# Minibinder edits against CheW

The target is chemotaxis protein CheW from a Bacillota bacterium.

Target sequence: MLKQFVVFQLEDELYGIDIHQVMRIEKMLPLTRVPNAPSFVIGVCNLRGSVVPVIDLKKRLALPSRQDENAKIIIVNAGKQVVGMTIDATVDVSSIESDEIEPSPALVTGIDAQFIQGVAKISNRLLIILDMERVLTVDQFNVLENMD

Starting minibinder: SNFYKLLYGDPTPEELREAVEEIKEMFRQGDEEERKMAIKLLERVLLHALTQNDDELASRVPDLIEEYAQ

Predicted structure:
């Protein structure tokens, strides 16, 4: 079965999100900072009348984070919440056969294995497929629920 | 050609949908290499559909890619 992923680079590695979890890709939006939020929370934005939290995905994954003036926001729906995630400006879509995805990431390139759905190869590079429900767990966003 | 804008530019919503019809024709009439290229072009269409917030096209293109990869 051929599956589509939104593919982007963080630092030197490729990451993927299942297309069915991606709602859309936005240019950088104006963000309102949230006092006392976790360090990976950049702020919130207004998306068609809804308040959507936006996270620095590099910081969420404990990767080095650098500012990118041309960053984009991937809007994802991971179960019960909609969250924006900043990525670098480069983004693509790739198709991968489901039997080429290895669900057992015994070793991961610097990120917590609980965030990984599987790994695959694209053009001789490793693709790390993220489990967005685990990346976007409610406990990490409890401060946002009290924001008004 | 709408393929140039698809690969290197910013197609309008109308140009994106025209490109889909051109890609379908390329797949139907093409050889093995053109059929592989059609799938790659559809991946690019999907990227633009997500960027343009075209929900109908974004939901349809993955099915078309699956069909063409059979």
């Amino acid at each position: 079965m051929l599956k589509q992923f939104v593919v982007f680079q963080l630092e030197d590695e490729l990451y993927g999100i299942d297309i069915h979890q991606v709602m859309r890709i936005e240019k950088m939006l104006p963000l309102t900072r949230v006092p006392n939020a976790p360090s990976f929370v950049i702020g919130v934005c207004n998306l068609r009348g809804s308040v959507v939290p936006v996270i620095d995905l590099k910081k969420r994954l404990a990767l080095p984070s650098r500012q990118d003036e041309n960053a984009k926001i991937i809007i994802v729906n991971a179960g019960k919440q909609v969250v924006g995630m900043t990525i670098d400006a480069t983004v693509d879509v790739s198709s991968i056969e489901s039997d080429e995805i290895e669900p057992s990431p015994a070793l991961v390139t610097g990120i917590d294995a609980q965030f990984i759905q599987g790994v695959a190869k694209i053009s001789n590079r490793l693709l790390i497929i993220l489990d967005m429900e685990r990346v976007l767990t409610v406990d990490q966003f409890n401060v946002l629920e009290n924001m008004d | 050609s709408n393929f140039y804008k698809l690969l290197y530019g910013d197609p309008t919503p109308e140009e994106l949908r025209e490109a889909v019809e051109e890609i379908k024709e390329m797949f139907r009439q093409g050889d093995e290499e053109e059929r592989k290229m059609a799938i790659k072009l559809l991946e690019r269409v999907l990227l633009h559909a997500l960027t343009q917030n075209d929900d109908e096209l974004a939901s349809r293109v993955p099915d078309l890619i699956e069909e063409y990869a059979q």

Every structure and outcome here is computed, and none comes from a binding measurement.

## Helix 3 and the following loop

Step 1. Introduced into the starting design, L47Y and N53G produce a predicted gain in binding. In binder helix 3, Leu47 lies against target Val91, Asp92 and Val93. Tyrosine keeps the valines, reaches target Ile25 and hydrogen-bonds to target Lys72, so its ring and hydroxyl may suit this partly polar surface. In the binder's loop, glycine gives up most of Asn53's contact with target Arg24. Neither edit can be credited alone, and both enter the baseline, the best design so far.

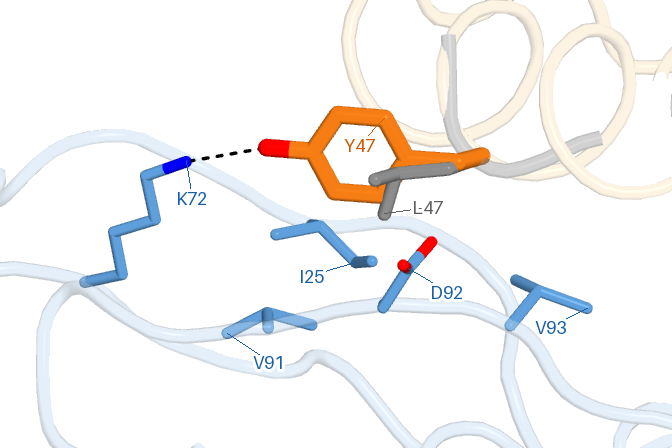
L47Y beside target Ile25, Lys72 and Val91 to Val93, with the old side chain gray, the new one orange and target residues blue. In every panel, a dashed line is a polar contact in that particular model; the text counts only contacts that most of the models share.

Step 2. The E43D and L50I variant, modelled with the target, is seemingly a much weaker binder than the baseline. In binder helix 3, aspartate preserves Glu43's hydrogen bonds to target Ser95. Leu50 rests against target Val22 and Ile25 and makes a backbone hydrogen bond with Ile25. Isoleucine loses that bond and the Val22 contact, perhaps because its branch near the backbone alters the fit. The baseline stands.

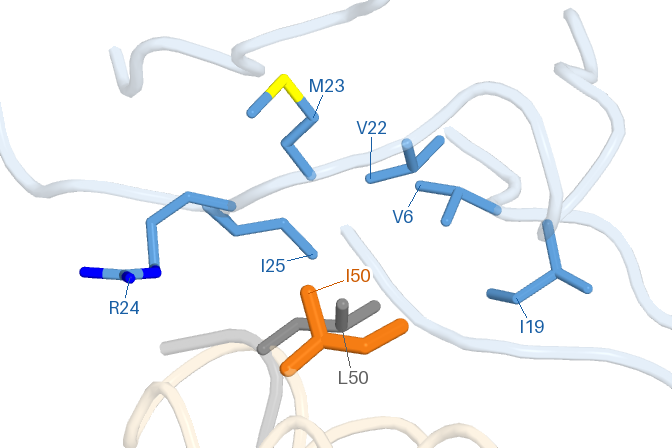
L50I among target Ile19, Val22, Arg24 and Ile25.

Step 3. The edits are R44T and G53L. Predicted affinity: much worse, so both are dropped. No reliable complex emerges. Threonine cannot replace the salt bridge from binder Arg44, in helix 3, to target Asp92, and leucine may crowd the loop where binder Gly53 skims target Arg24 and Arg48.

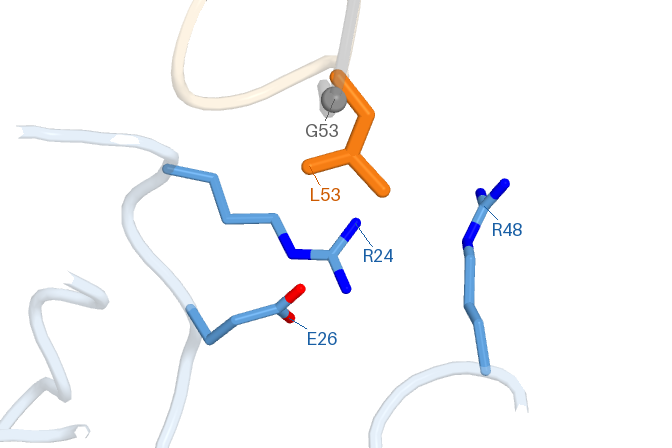
G53L near target Arg24, Glu26 and Arg48.

## Helices 3 and 4 along the target's strands

Step 4. Following I65A and E66Y, predicted affinity falls sharply from the baseline, which is kept. In binder helix 4, alanine loses most of Ile65's contact with target Gln4, while tyrosine settles against target Met1, which Glu66 only grazes. Binder Tyr47 also loses its bond to target Lys72. New contacts elsewhere apparently do not compensate.

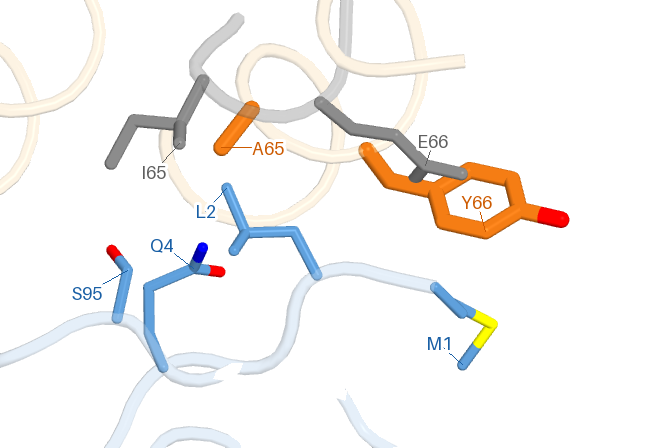
I65A and E66Y with target Met1, Leu2 and Gln4.

Step 5. With E43G and Q52M, the binder is expected to bind far less readily, and neither edit stays. Glycine gives up binder Glu43's hydrogen bonds to target Ser95 and most of its contact with that strand, and may also loosen the helix. Binder Gln52, at the end of helix 3, brushes target Arg24 and Arg48, whereas methionine finds no lasting partner.

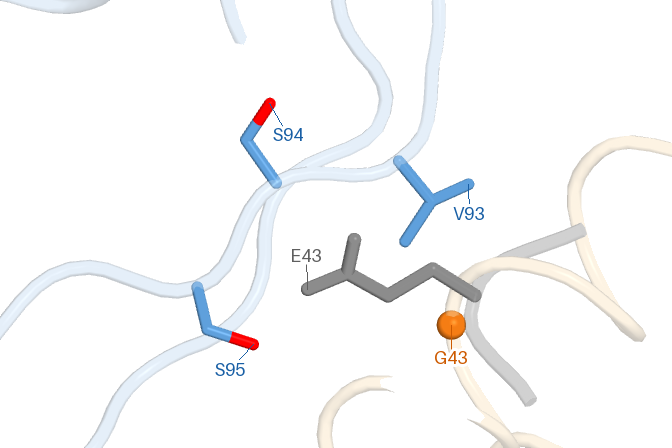
E43G beside target Val93, Ser94 and Ser95.

Step 6. Made in the baseline, R44Q and L50E produce a large predicted loss in binding and are discarded. The binder's placement becomes uncertain. Glutamine lacks the charge that pairs binder Arg44 with target Asp92, and glutamate brings a charge to Leu50's nonpolar site by target Val22 and Ile25. Either could be costly.

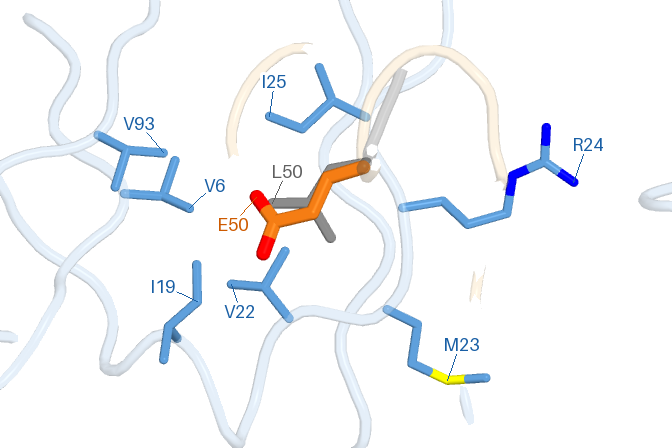
L50E overlaid on the baseline's pose, near target Val22, Ile25 and Val93.

Step 7. The modelled T51A and E66F variant appears to bind much more weakly, leaving the baseline in place. Binder Thr51, in helix 3, leans on target Ile25, which alanine hardly reaches. Phenylalanine at binder position 66 only skims target Met1 and Leu2, little more than glutamate does. These small contact changes do not explain so large a drop.

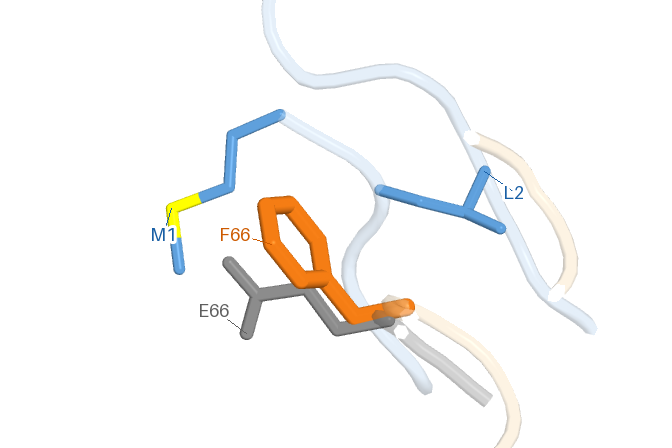
E66F near target Met1 and Leu2.

## The target-facing side of helix 3

Step 8. The edits are L50M and T51Y. Computed affinity: far lower, and neither is kept. Binder Leu50 and Thr51 both meet target Ile25, but the variant has no dependable binding mode. Methionine is nonpolar yet longer than leucine, and tyrosine is much bulkier than threonine, so crowding is plausible.

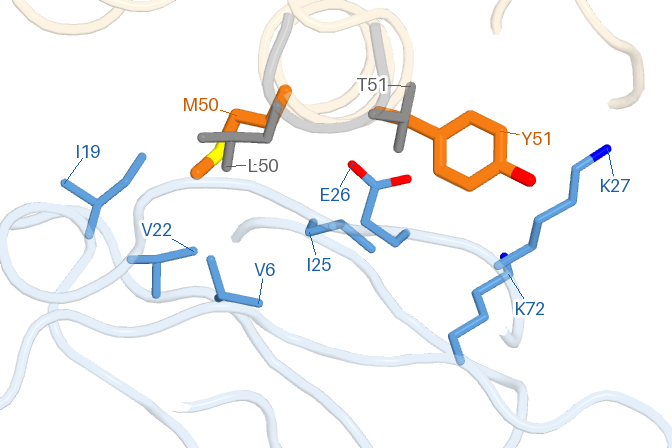
L50M and T51Y around target Val22, Ile25, Lys27 and Lys72.

Step 9. After R44K and L46R, predicted affinity decreases steeply, so the baseline holds. The complex cannot be modelled with confidence. Lysine retains the charge that binder Arg44 offers target Asp92, though with different reach and geometry. Arginine puts a charge where binder Leu46 sits against target Gln4, Ile19 and Val93, a largely nonpolar patch likely to disfavor it.

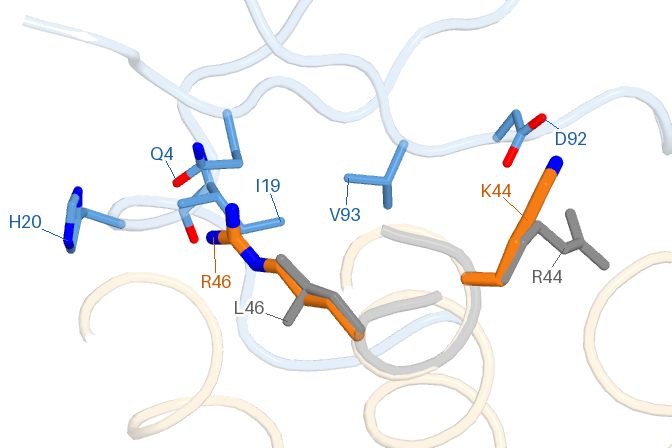
L46R and R44K overlaid on the baseline's pose, with target Gln4, Ile19, Asp92 and Val93.

Step 10. Carrying E43V and L50A, the binder is predicted to bind much less readily, and the pair is set aside. It finds no trustworthy position on the target. Valine cannot make binder Glu43's side-chain hydrogen bonds to target Ser95, and alanine probably leaves a gap beside target Val22 and Ile25.

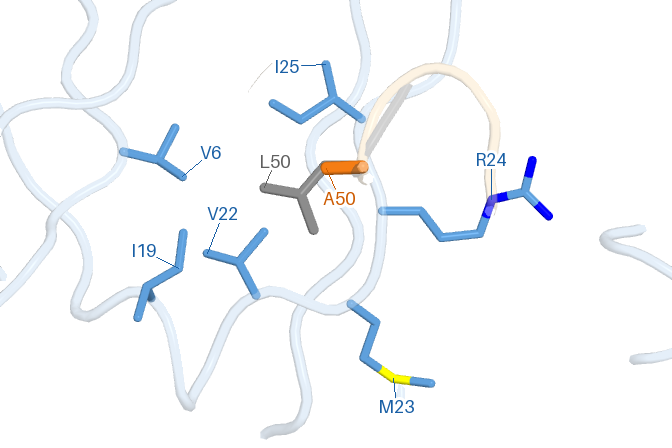
L50A overlaid on the baseline's pose, near target Val22 and Ile25.

Step 11. Introduced together, E43N and L50Q produce a large computed loss in binding and are not retained. The modelled arrangement is again unreliable. Asparagine is shorter than binder Glu43 and uncharged, which may weaken bonding to target Ser95. Glutamine places a polar amide where Leu50 meets nonpolar target side chains.

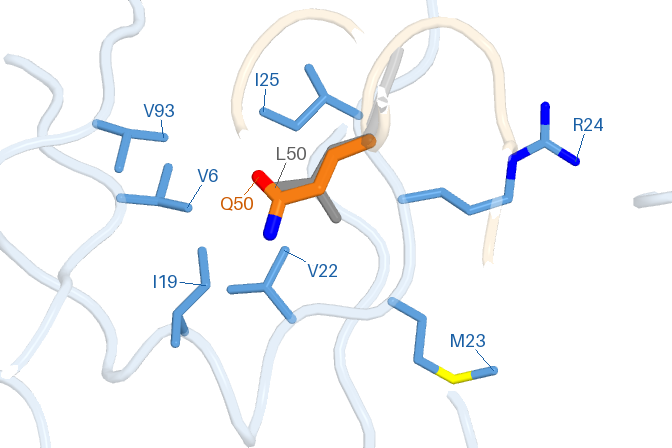
L50Q overlaid on the baseline's pose, near target Ile19, Val22 and Ile25.

## Helix 4 and its neighbors in helix 3

Step 12. Modelled in complex, the E43S and A69V variant is seemingly a far weaker binder and does not replace the baseline. Serine keeps binder Glu43's contact with target Val93 but loses Ser94 and the bonds to Ser95. In binder helix 4, valine makes firmer contact with target Leu2 than Ala69 does, which apparently cannot make up the difference.

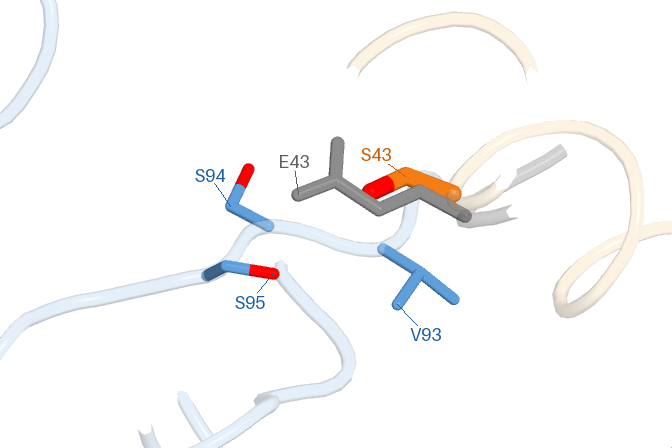
E43S beside target Val93, Ser94 and Ser95.

Step 13. The edits are R44Q and L50I. Predicted affinity: much worse, and the baseline stays. No convincing complex forms, although one does when L50I accompanies E43D in step 2. That contrast hints that binder Arg44's salt bridge to target Asp92 helps to position the helix.

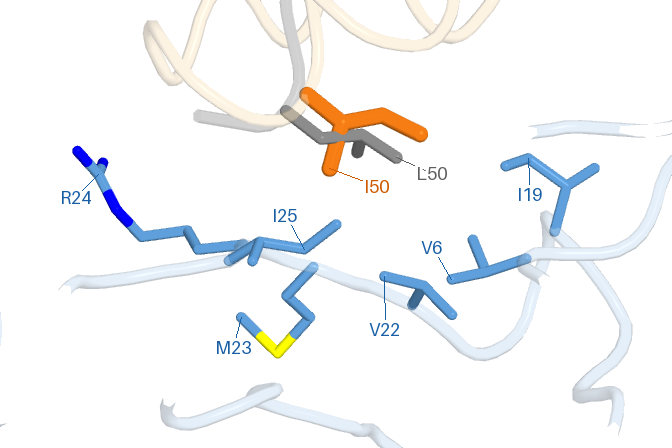
L50I with target Val6, Ile19, Val22 and Ile25.

Step 14. Following S59E and P62K, predicted affinity increases, and both edits join the baseline. In binder helix 4, Pro62 scarcely meets target Gln4 and Ile19. Lysine lies along Ile19 and hydrogen-bonds to the backbone of target Ile19 and Val22, as suits a long chain tipped with a hydrogen-bond donor. Replacing proline may also steady the helix. Binder position 59 has no lasting target contact as serine or glutamate, so Lys62 is the likelier contributor, though it is not tested alone. Elsewhere, binder Asp55 gains a salt bridge to target Arg48, while binder Glu43 loses its bond to the backbone of target Ser95.

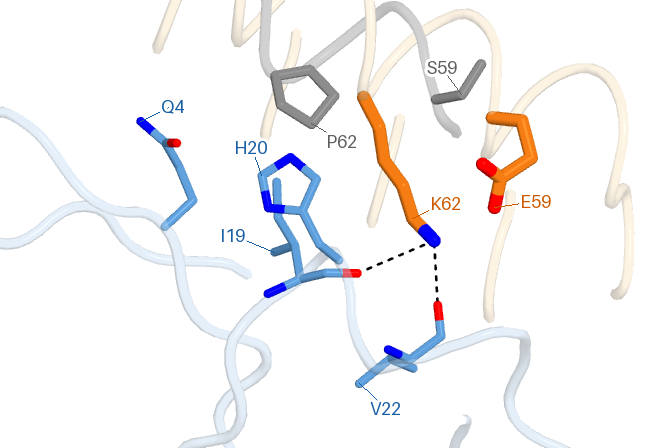
P62K and S59E near target Gln4, Ile19, His20 and Val22.

Step 15. With R44Q and L50E in this new baseline, the binder is expected to bind far less readily, and both are dropped. As in step 6, its placement is uncertain. Binder Lys62 apparently cannot offset losing the charge opposite target Asp92 while adding one beside target Ile25.

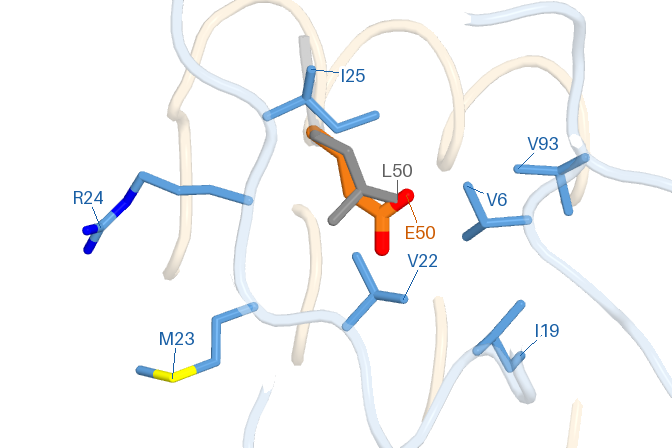
L50E overlaid on the baseline's pose, among target Ile19, Val22 and Ile25.

Step 16. Made in the baseline, I39L and L50V produce a large predicted loss in binding and are discarded. No dependable complex is found. Binder Ile39, in helix 3, only brushes target Leu2 and Gln4, so suspicion falls more on valine, which may be too short to take Leu50's place against target Val22 and Ile25.

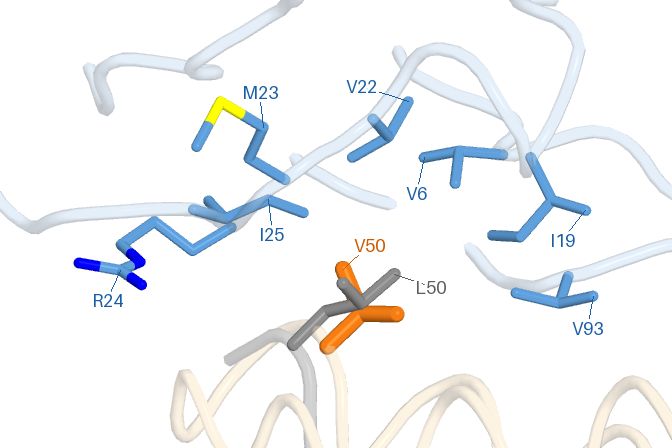
L50V beside target Val22, Ile25 and Val93.

## The whole interface

The best design comes from step 14 and carries L47Y, N53G, S59E and P62K. It is predicted to bind far better than the start, with a confidently modelled interface.

Final minibinder: SNFYKLLYGDPTPEELREAVEEIKEMFRQGDEEERKMAIKLLERVLYHALTQGDDELAERVKDLIEEYAQ

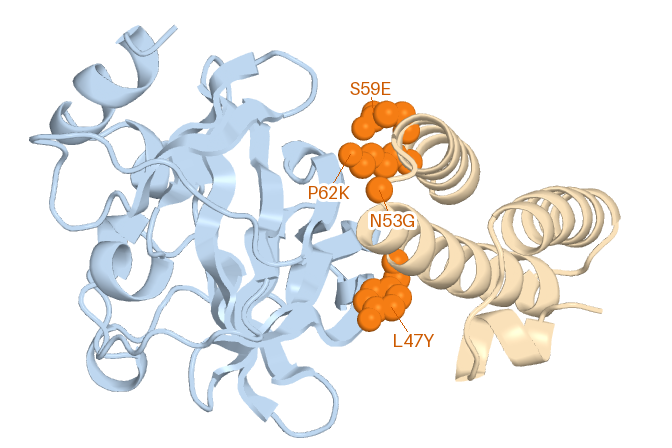
The final complex, with the target pale blue, the binder pale orange and side chains that differ from the start as orange spheres.

The predictions favor a nonpolar center on binder helix 3: Leu46 against target Ile19 and Val93, and Leu50 against target Val22 and Ile25, with its backbone bond to Ile25 intact. Every variant lacking Leu50 fares much worse, even with another nonpolar residue there, so shape seems to matter. All edits come in pairs, however, which makes each preference an inference.

Around that center, the models favor long polar side chains on the binder: Glu43 bonding to target Ser95, Arg44 pairing with target Asp92, and Lys62 reaching the backbone of target Ile19 and Val22. Binder Tyr47 ends up against target Asp92, while Thr51 and Ile65 cover target Ile25 and Gln4. At the rim, binder Gly53 bonds through its backbone to target Arg48, Asp55 pairs with target Arg24 and Arg48, and Glu66 bonds to target His20.

The predictions disfavor charges at binder positions 46 and 50, shorter side chains at 43, 44 and 65, and bulky ones at 51 and 53. Larger nonpolar or aromatic groups at 66 and 69, facing the target's N terminus, bring no predicted gain in the pairs tried.